Researcher: A lone tryptophan sits at one edge of this site on the regulatory protein RecX from Alcaligenaceae, beside a helix rich in arginine. We begin with a 74-residue minibinder.

Target: MDSELDDFETLSTSDTEGVSPKKKGLSLKARAIGVLSRRENSRLELQRKLAPHASNAAELEELLNSLERENWLSNERFAQSLVNRRASRQGASRIVQELRQHGVPDEDIAQLNQQLRSTEVERARVVWEKKYGQAPADAKAYAKQFRFLASRGFSADCLRRILGDQPQSD

Starting binder: QSRRYEFSEEELEAAAKFYRIILARFDDSEDDDDDDGAFMEEFADYLNRHFGSDFDPDEAIEVLKQVFEYLRRQ

Here is the predicted structure of the unmutated complex.
Amino acid sequence: MDSELDDFETLSTSDTEGVSPKKKGLSLKARAIGVLSRRENSRLELQRKLAPHASNAAELEELLNSLERENWLSNERFAQSLVNRRASRQGASRIVQELRQHGVPDEDIAQLNQQLRSTEVERARVVWEKKYGQAPADAKAYAKQFRFLASRGFSADCLRRILGDQPQSD
Amino acid sequence: QSRRYEFSEEELEAAAKFYRIILARFDDSEDDDDDDGAFMEEFADYLNRHFGSDFDPDEAIEVLKQVFEYLRRQ
Repeated sequence: MDSELDDFETLSTSDTEGVSPKKKGLSLKARAIGVLSRRENSRLELQRKLAPHASNAAELEELLNSLERENWLSNERFAQSLVNRRASRQGASRIVQELRQHGVPDEDIAQLNQQLRSTEVERARVVWEKKYGQAPADAKAYAKQFRFLASRGFSADCLRRILGDQPQSD
Repeated sequence: QSRRYEFSEEELEAAAKFYRIILARFDDSEDDDDDDGAFMEEFADYLNRHFGSDFDPDEAIEVLKQVFEYLRRQ
């Protein structure tokens, strides 16, 4: 894709008798469909991507409403796709945080959060086995492994089920 | 200018190939670029070169919709 400067160089050679917006470069709808054809987007994410190209806020809102009615745009599908991309490497708390940052409503998050929590130990164990594969030998190793998995968003209860009780240190 | 109501199965198979080629290129790039509008321009361009047509990106949306319906029927 060439630079943004060519956006002001209109498509010339048009024989329309009236003004036709489809001949003056890329319409807002065609931009939106291009974005959605690559991957799912949340409504908020798509709004942010399209805002620099919209003539006004009402035009953008009407387009987003129509894309949802036509099932091109769906917060529910976006949320599921994000979970599918993240669940093998991250715990529920981090995934839920990312969903909220993209504007997914709490009602759509709640079901996914419940499902993520129900599989969290299994998913964390796979991450742990790949990174370490051996139980911590002392309290220092335990703390290191615990911090790593916690940083990925796995709950403390989940980590205790994988690593066992913290050894007593001196 | 020549807007078809429906494409043949052979035409939709070719258009689906164009869609997959373009998608693969965009999947390999970082998707936080400043302009994601090129997808529909490239799709229209592939259609026009292959079919000898003159679709603009808005007209190509209807072809892409038929492609998705075709892929669903497989």

Modeller: No binder here has been made or assayed, so all structures and binding effects are predictions. Initially, the binder's Leu23, Phe26, Asp36 and Phe39 gather around target Arg38, its Met40 and Ile61 cover target Ala30 and Ile33, and its third helix meets that tryptophan, Trp72.

Researcher: What does Asp45→Glu + Lys65→Arg do? Binder Asp45 has no lasting contact, while Lys65 rests on target Trp72.

Modeller: Predicted binding is stronger, and this becomes the parent sequence. Arg65 keeps Trp72 and forms a salt bridge with target Glu70, while binder Tyr19 settles against target Ser37. Glu45 makes no steady contact, so arginine's reach is the likelier cause, though neither mutation is isolated.

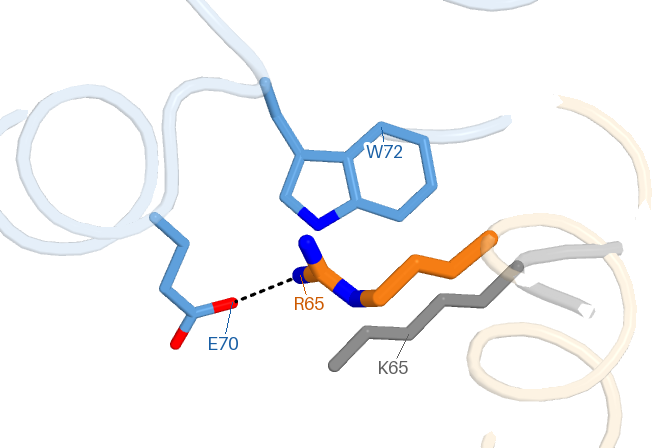
Lys65→Arg beside target Glu70 and Trp72, with the old side chain gray, the new one orange and target residues blue. The close-ups each come from a single predicted structure, whose polar contacts are dashed; some don't hold up in repeat predictions, and the text doesn't count them.

Researcher: And Leu64→Phe + Arg65→Ala? In the third helix, Leu64 grazes target Ile33 and Ser37, and Arg65 holds Glu70 and Trp72.

Modeller: The candidate falls far behind in the prediction, with no reliable placement. Phenylalanine may crowd the interface, alanine gives up arginine's contacts, and either could be responsible.

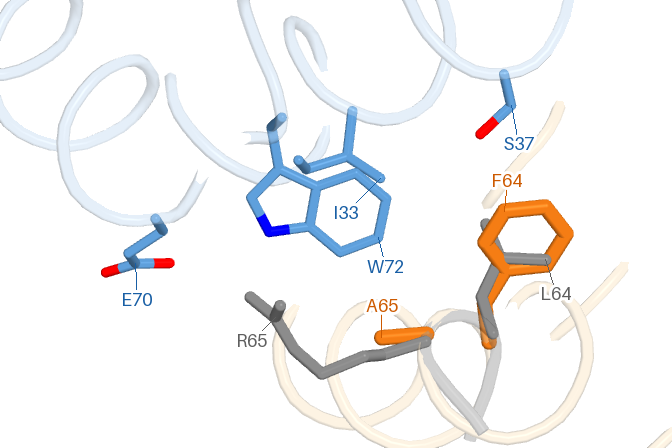
Leu64→Phe + Arg65→Ala laid onto the parent pose, near target Ile33, Ser37, Glu70 and Trp72.

Researcher: Gly37, in the binder's second helix, brushes target Leu26 and Arg31. What about Gly37→Gln?

Modeller: That is expected to be a much weaker binder. No convincing complex emerges, probably because the helix lies too close to the target to fit glutamine.

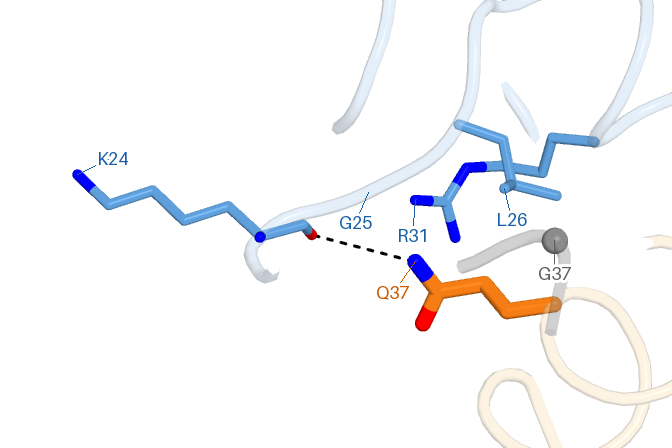
Gly37→Gln near target Leu26 and Arg31.

Researcher: In the same helix, Asp35 makes a backbone hydrogen bond with target Arg31. How does Asp35→Ala fare?

Modeller: It outperforms the parent sequence in silico and replaces it. Ala35 only skims target Arg38, but binder Ser29 gains a backbone hydrogen bond with Arg38, and binder Asp33 gains one with Arg31, plus a salt bridge. Alanine may steady the helix and relieve crowding among acidic neighbours.

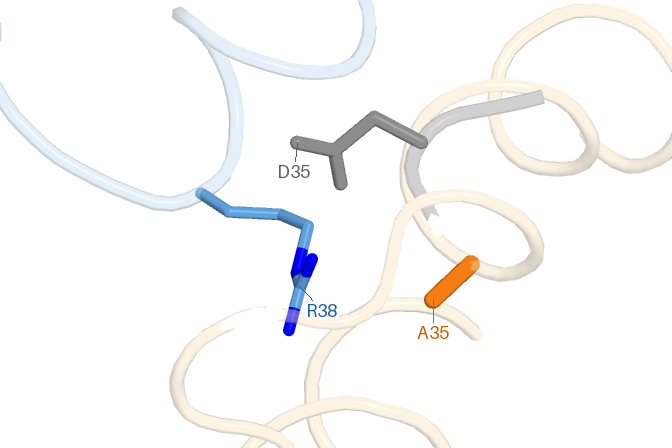
Asp35→Ala beside target Arg38.

Researcher: Does Glu42→Arg matter? This second-helix glutamate has no regular partner on the target.

Modeller: Predicted binding is about the same, so the parent sequence stays. Arg42 finds no partner either. The pose shifts, with binder Tyr46 meeting target Phe8 and binder Asp33 losing its backbone bond to Arg31, changes that may offset each other.

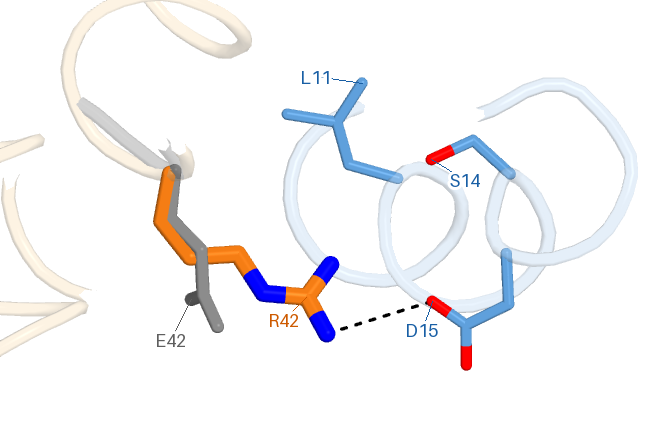
Glu42→Arg with target Leu11, Ser14 and Asp15.

Researcher: What of Glu30→Asp, in the binder loop that just reaches target Arg39?

Modeller: The candidate comes out level in the prediction and is not kept. Asp30 forms a salt bridge with Arg39 and backbone hydrogen bonds with target Arg39 and Lys49. Exposed polar contacts may gain little over contact with water.

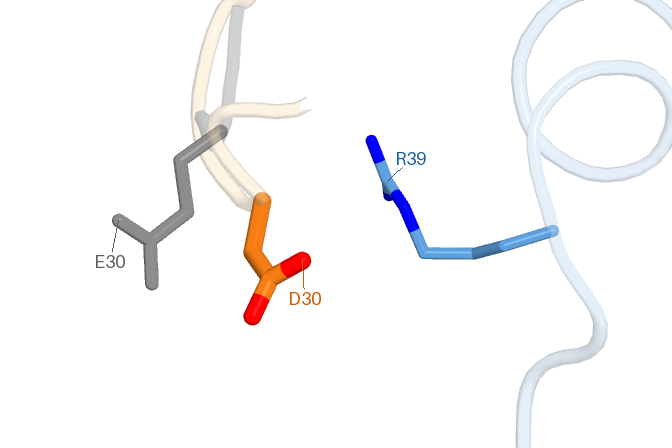
Glu30→Asp beside target Arg39.

Researcher: And Ser29→Lys, where the loop makes a backbone hydrogen bond with target Arg38?

Modeller: Predicted binding hardly changes, and serine stays. Lys29 preserves the bond, which probably depends little on the side chain. Binder Asp31 gains a salt bridge with target Lys49, to no evident benefit.

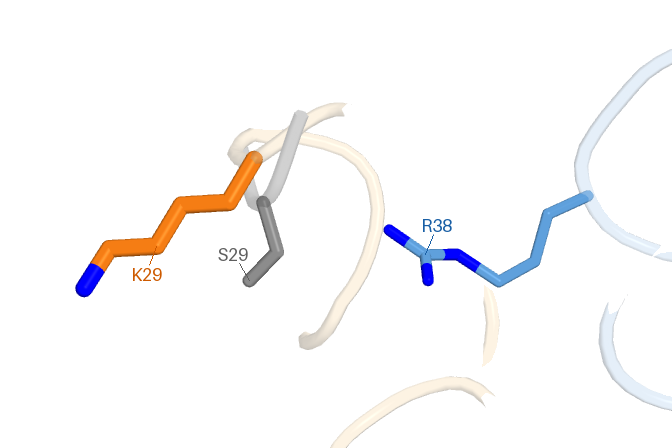
Ser29→Lys beside target Arg38.

Researcher: How about Met40→Phe + Pro57→Glu? Met40 covers target Ala30 and Ile33, and Pro57, in the third helix, leans on target Leu26.

Modeller: The pair is predicted to impair binding and is dropped. Phe40 reaches Leu26, Ala30 and Ile33, while Glu57 touches Ala30 and hydrogen-bonds to target Ser27. However, binder Asp33 loses Arg31, binder Phe39 loses target Gly34, and binder Arg72 approaches the like-charged target Arg77. The rigid ring may disturb the fit, but the blame cannot be separated.

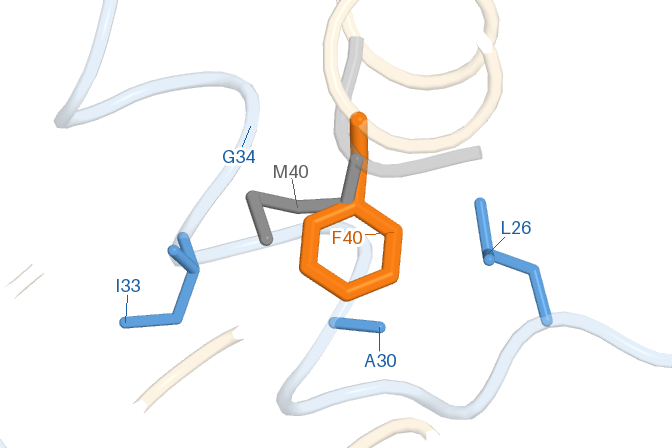
Met40→Phe among target Leu26, Ala30, Ile33 and Gly34.

Researcher: Neither Asn48, in the second helix, nor Asp56, in the following loop, steadily touches the target. What does Asn48→Gln + Asp56→Thr give?

Modeller: It underperforms in silico and is set aside. Neither new residue finds a partner, yet the pose moves and binder Glu41 leaves target Leu26. The effect seems indirect, and the contacts do not explain it well.

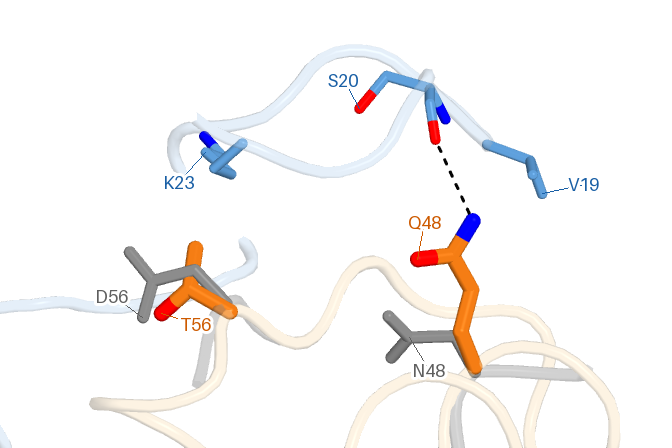
Asn48→Gln + Asp56→Thr with target Val19, Ser20 and Lys23.

Researcher: Consider Asp58→Gly + Phe68→Leu in the third helix. Asp58 hydrogen-bonds to target Ser27, and Phe68 lies against target Ser37 and Trp72.

Modeller: Predicted binding is weaker, so the parent sequence stands. Gly58 loses Ser27, and Leu68 retains only Trp72. The shifted binder makes new contacts, including a salt bridge from its Arg72 to target Glu40, but loses hydrogen bonds to target Arg31, Arg38 and His53. Trimming both ends of the helix plausibly loosens its seating.

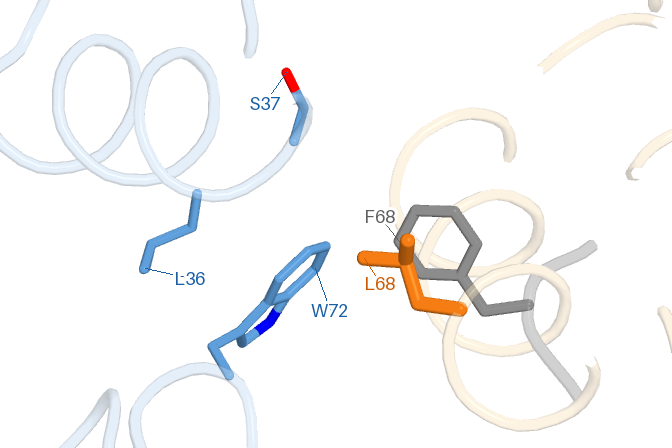
Phe68→Leu near target Leu36, Ser37 and Trp72.

Researcher: What happens with Met40→Gln, over target Ala30 and Ile33?

Modeller: It is predicted to impair binding severely, leaving no trustworthy pose. Glutamine is close to methionine in size, so the likely cost is burying a polar amide against a nonpolar patch.

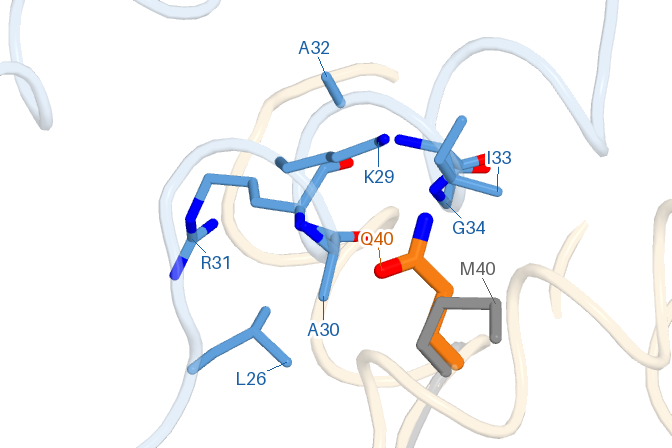
Met40→Gln laid onto the parent pose, near target Ala30 and Ile33.

Researcher: And Phe68→Asp, replacing the ring against target Ser37 and Trp72?

Modeller: This candidate underperforms badly in silico and cannot be placed with confidence. A short, charged side chain is presumably a poor cover for tryptophan's broad face.

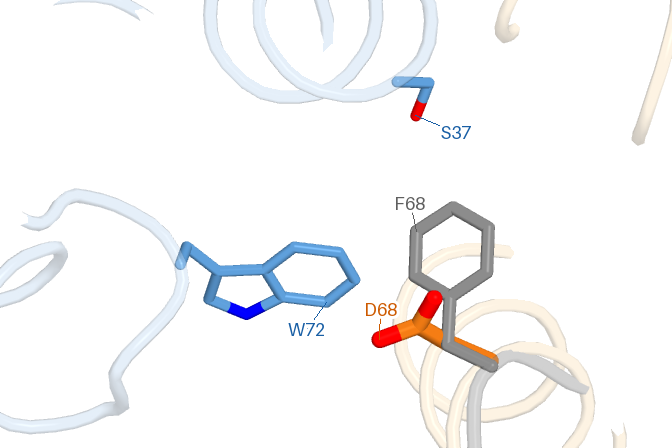
Phe68→Asp laid onto the parent pose, near target Ser37 and Trp72.

Researcher: What about Asp27→Gly + Asp56→Thr? Both are loop residues without lasting target contacts.

Modeller: The candidate comes out ahead in the prediction and becomes the parent sequence. Gly27 makes a backbone hydrogen bond with target Arg38, perhaps because glycine lets the loop turn more freely. Thr56 still has no partner and also appeared in a weaker candidate, which points toward glycine without proving it.

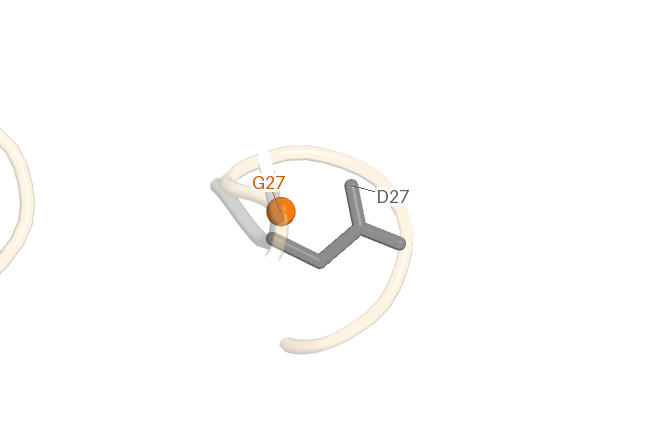
Asp27→Gly, with no target residue close enough to be drawn.

Researcher: In the first helix, Tyr19 rests on target Ser37 and hydrogen-bonds to its backbone. How does Tyr19→Trp compare?

Modeller: It is expected to be a weaker binder, so tyrosine stays. Trp19 keeps the hydrogen bond but loses the packing, suggesting that the larger ring fits less snugly.

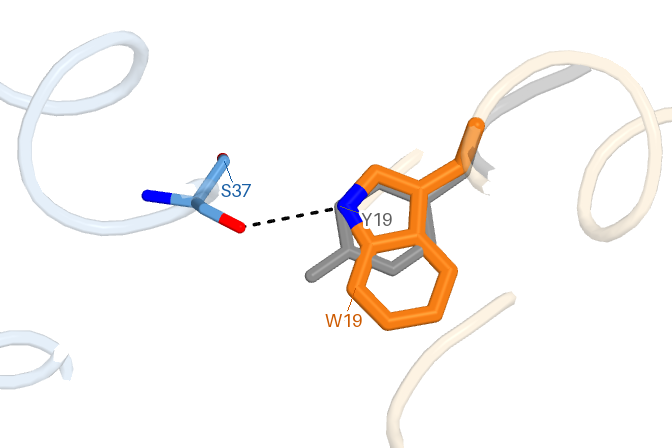
Tyr19→Trp beside target Ser37.

Researcher: What does Glu30→Asp do in this parent sequence? Glu30 now lies against target Arg39, near the like-charged target Glu45.

Modeller: Predicted binding is again essentially unchanged, and glutamate remains. Asp30 stays against Arg39, adds a salt bridge to it and avoids Glu45. Either acid appears adequate here.

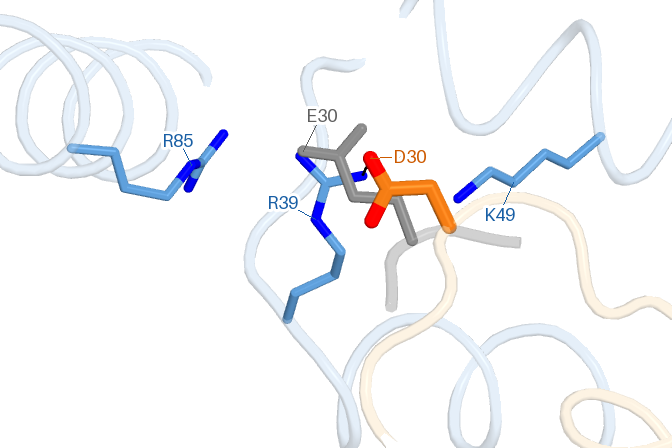
Glu30→Asp with target Arg39, Lys49 and Arg85.

Researcher: And Asp33→Pro + Asn48→Gln? Asp33 has a salt bridge and backbone bond with target Arg31 and a hydrogen bond with target His53, while Asn48 has no steady partner.

Modeller: Predicted binding is far weaker, with no dependable pose, and the pair is discarded. Proline is the likelier cause, since it lacks both the charge and a backbone NH, and an earlier Gln48 candidate still docked.

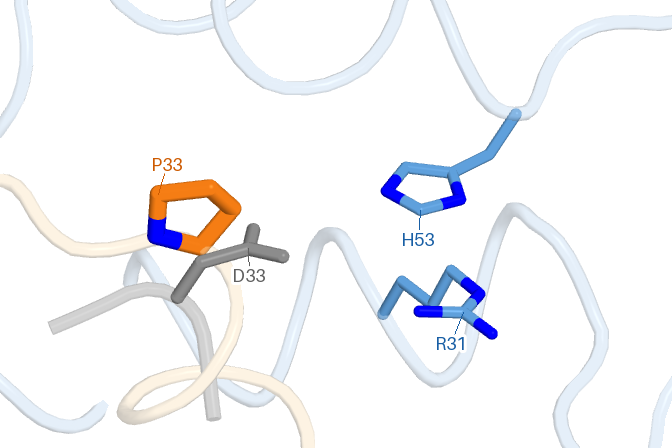
Asp33→Pro near target Arg31 and His53.

Researcher: Which design is best overall?

Modeller: The one carrying Asp27→Gly + Asp35→Ala + Asp45→Glu + Asp56→Thr + Lys65→Arg. Its modelled interface is confident, and it is expected to be a much stronger binder than the starting design.

Final binder: QSRRYEFSEEELEAAAKFYRIILARFGDSEDDDDADGAFMEEFAEYLNRHFGSDFTPDEAIEVLRQVFEYLRRQ

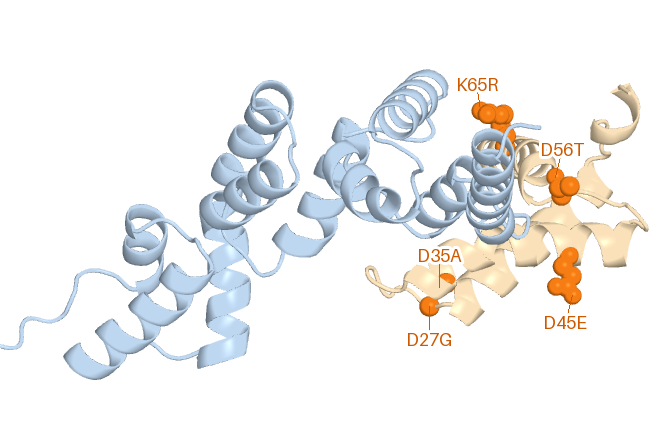
The final complex, with the target pale blue, the binder pale orange and side chains that differ from the start as orange spheres.

Researcher: So what does this target want from a binder?

Modeller: The predictions favor nonpolar cover for target Ala30 and Ile33, supplied by binder Met40 and Ile61. Target Trp72 suits large side chains such as binder Phe68 and Arg65, although the latter's salt bridge to Glu70 is absent from the final model. Target Ser37 suits binder Tyr19.

Around target Arg38, they favor packing from binder Leu23 and Phe39, an acid at Asp36, and backbone hydrogen bonds from the loop at Gly27 and Ser29. Binder Asp33 supplies the acid for target Arg31, with small residues nearby at 35 and 37.

They disfavor glutamine at binder positions 37 and 40, aspartate at 68, tryptophan at 19 and probably proline at 33. Extra salt bridges from the loop bring no clear predicted gain.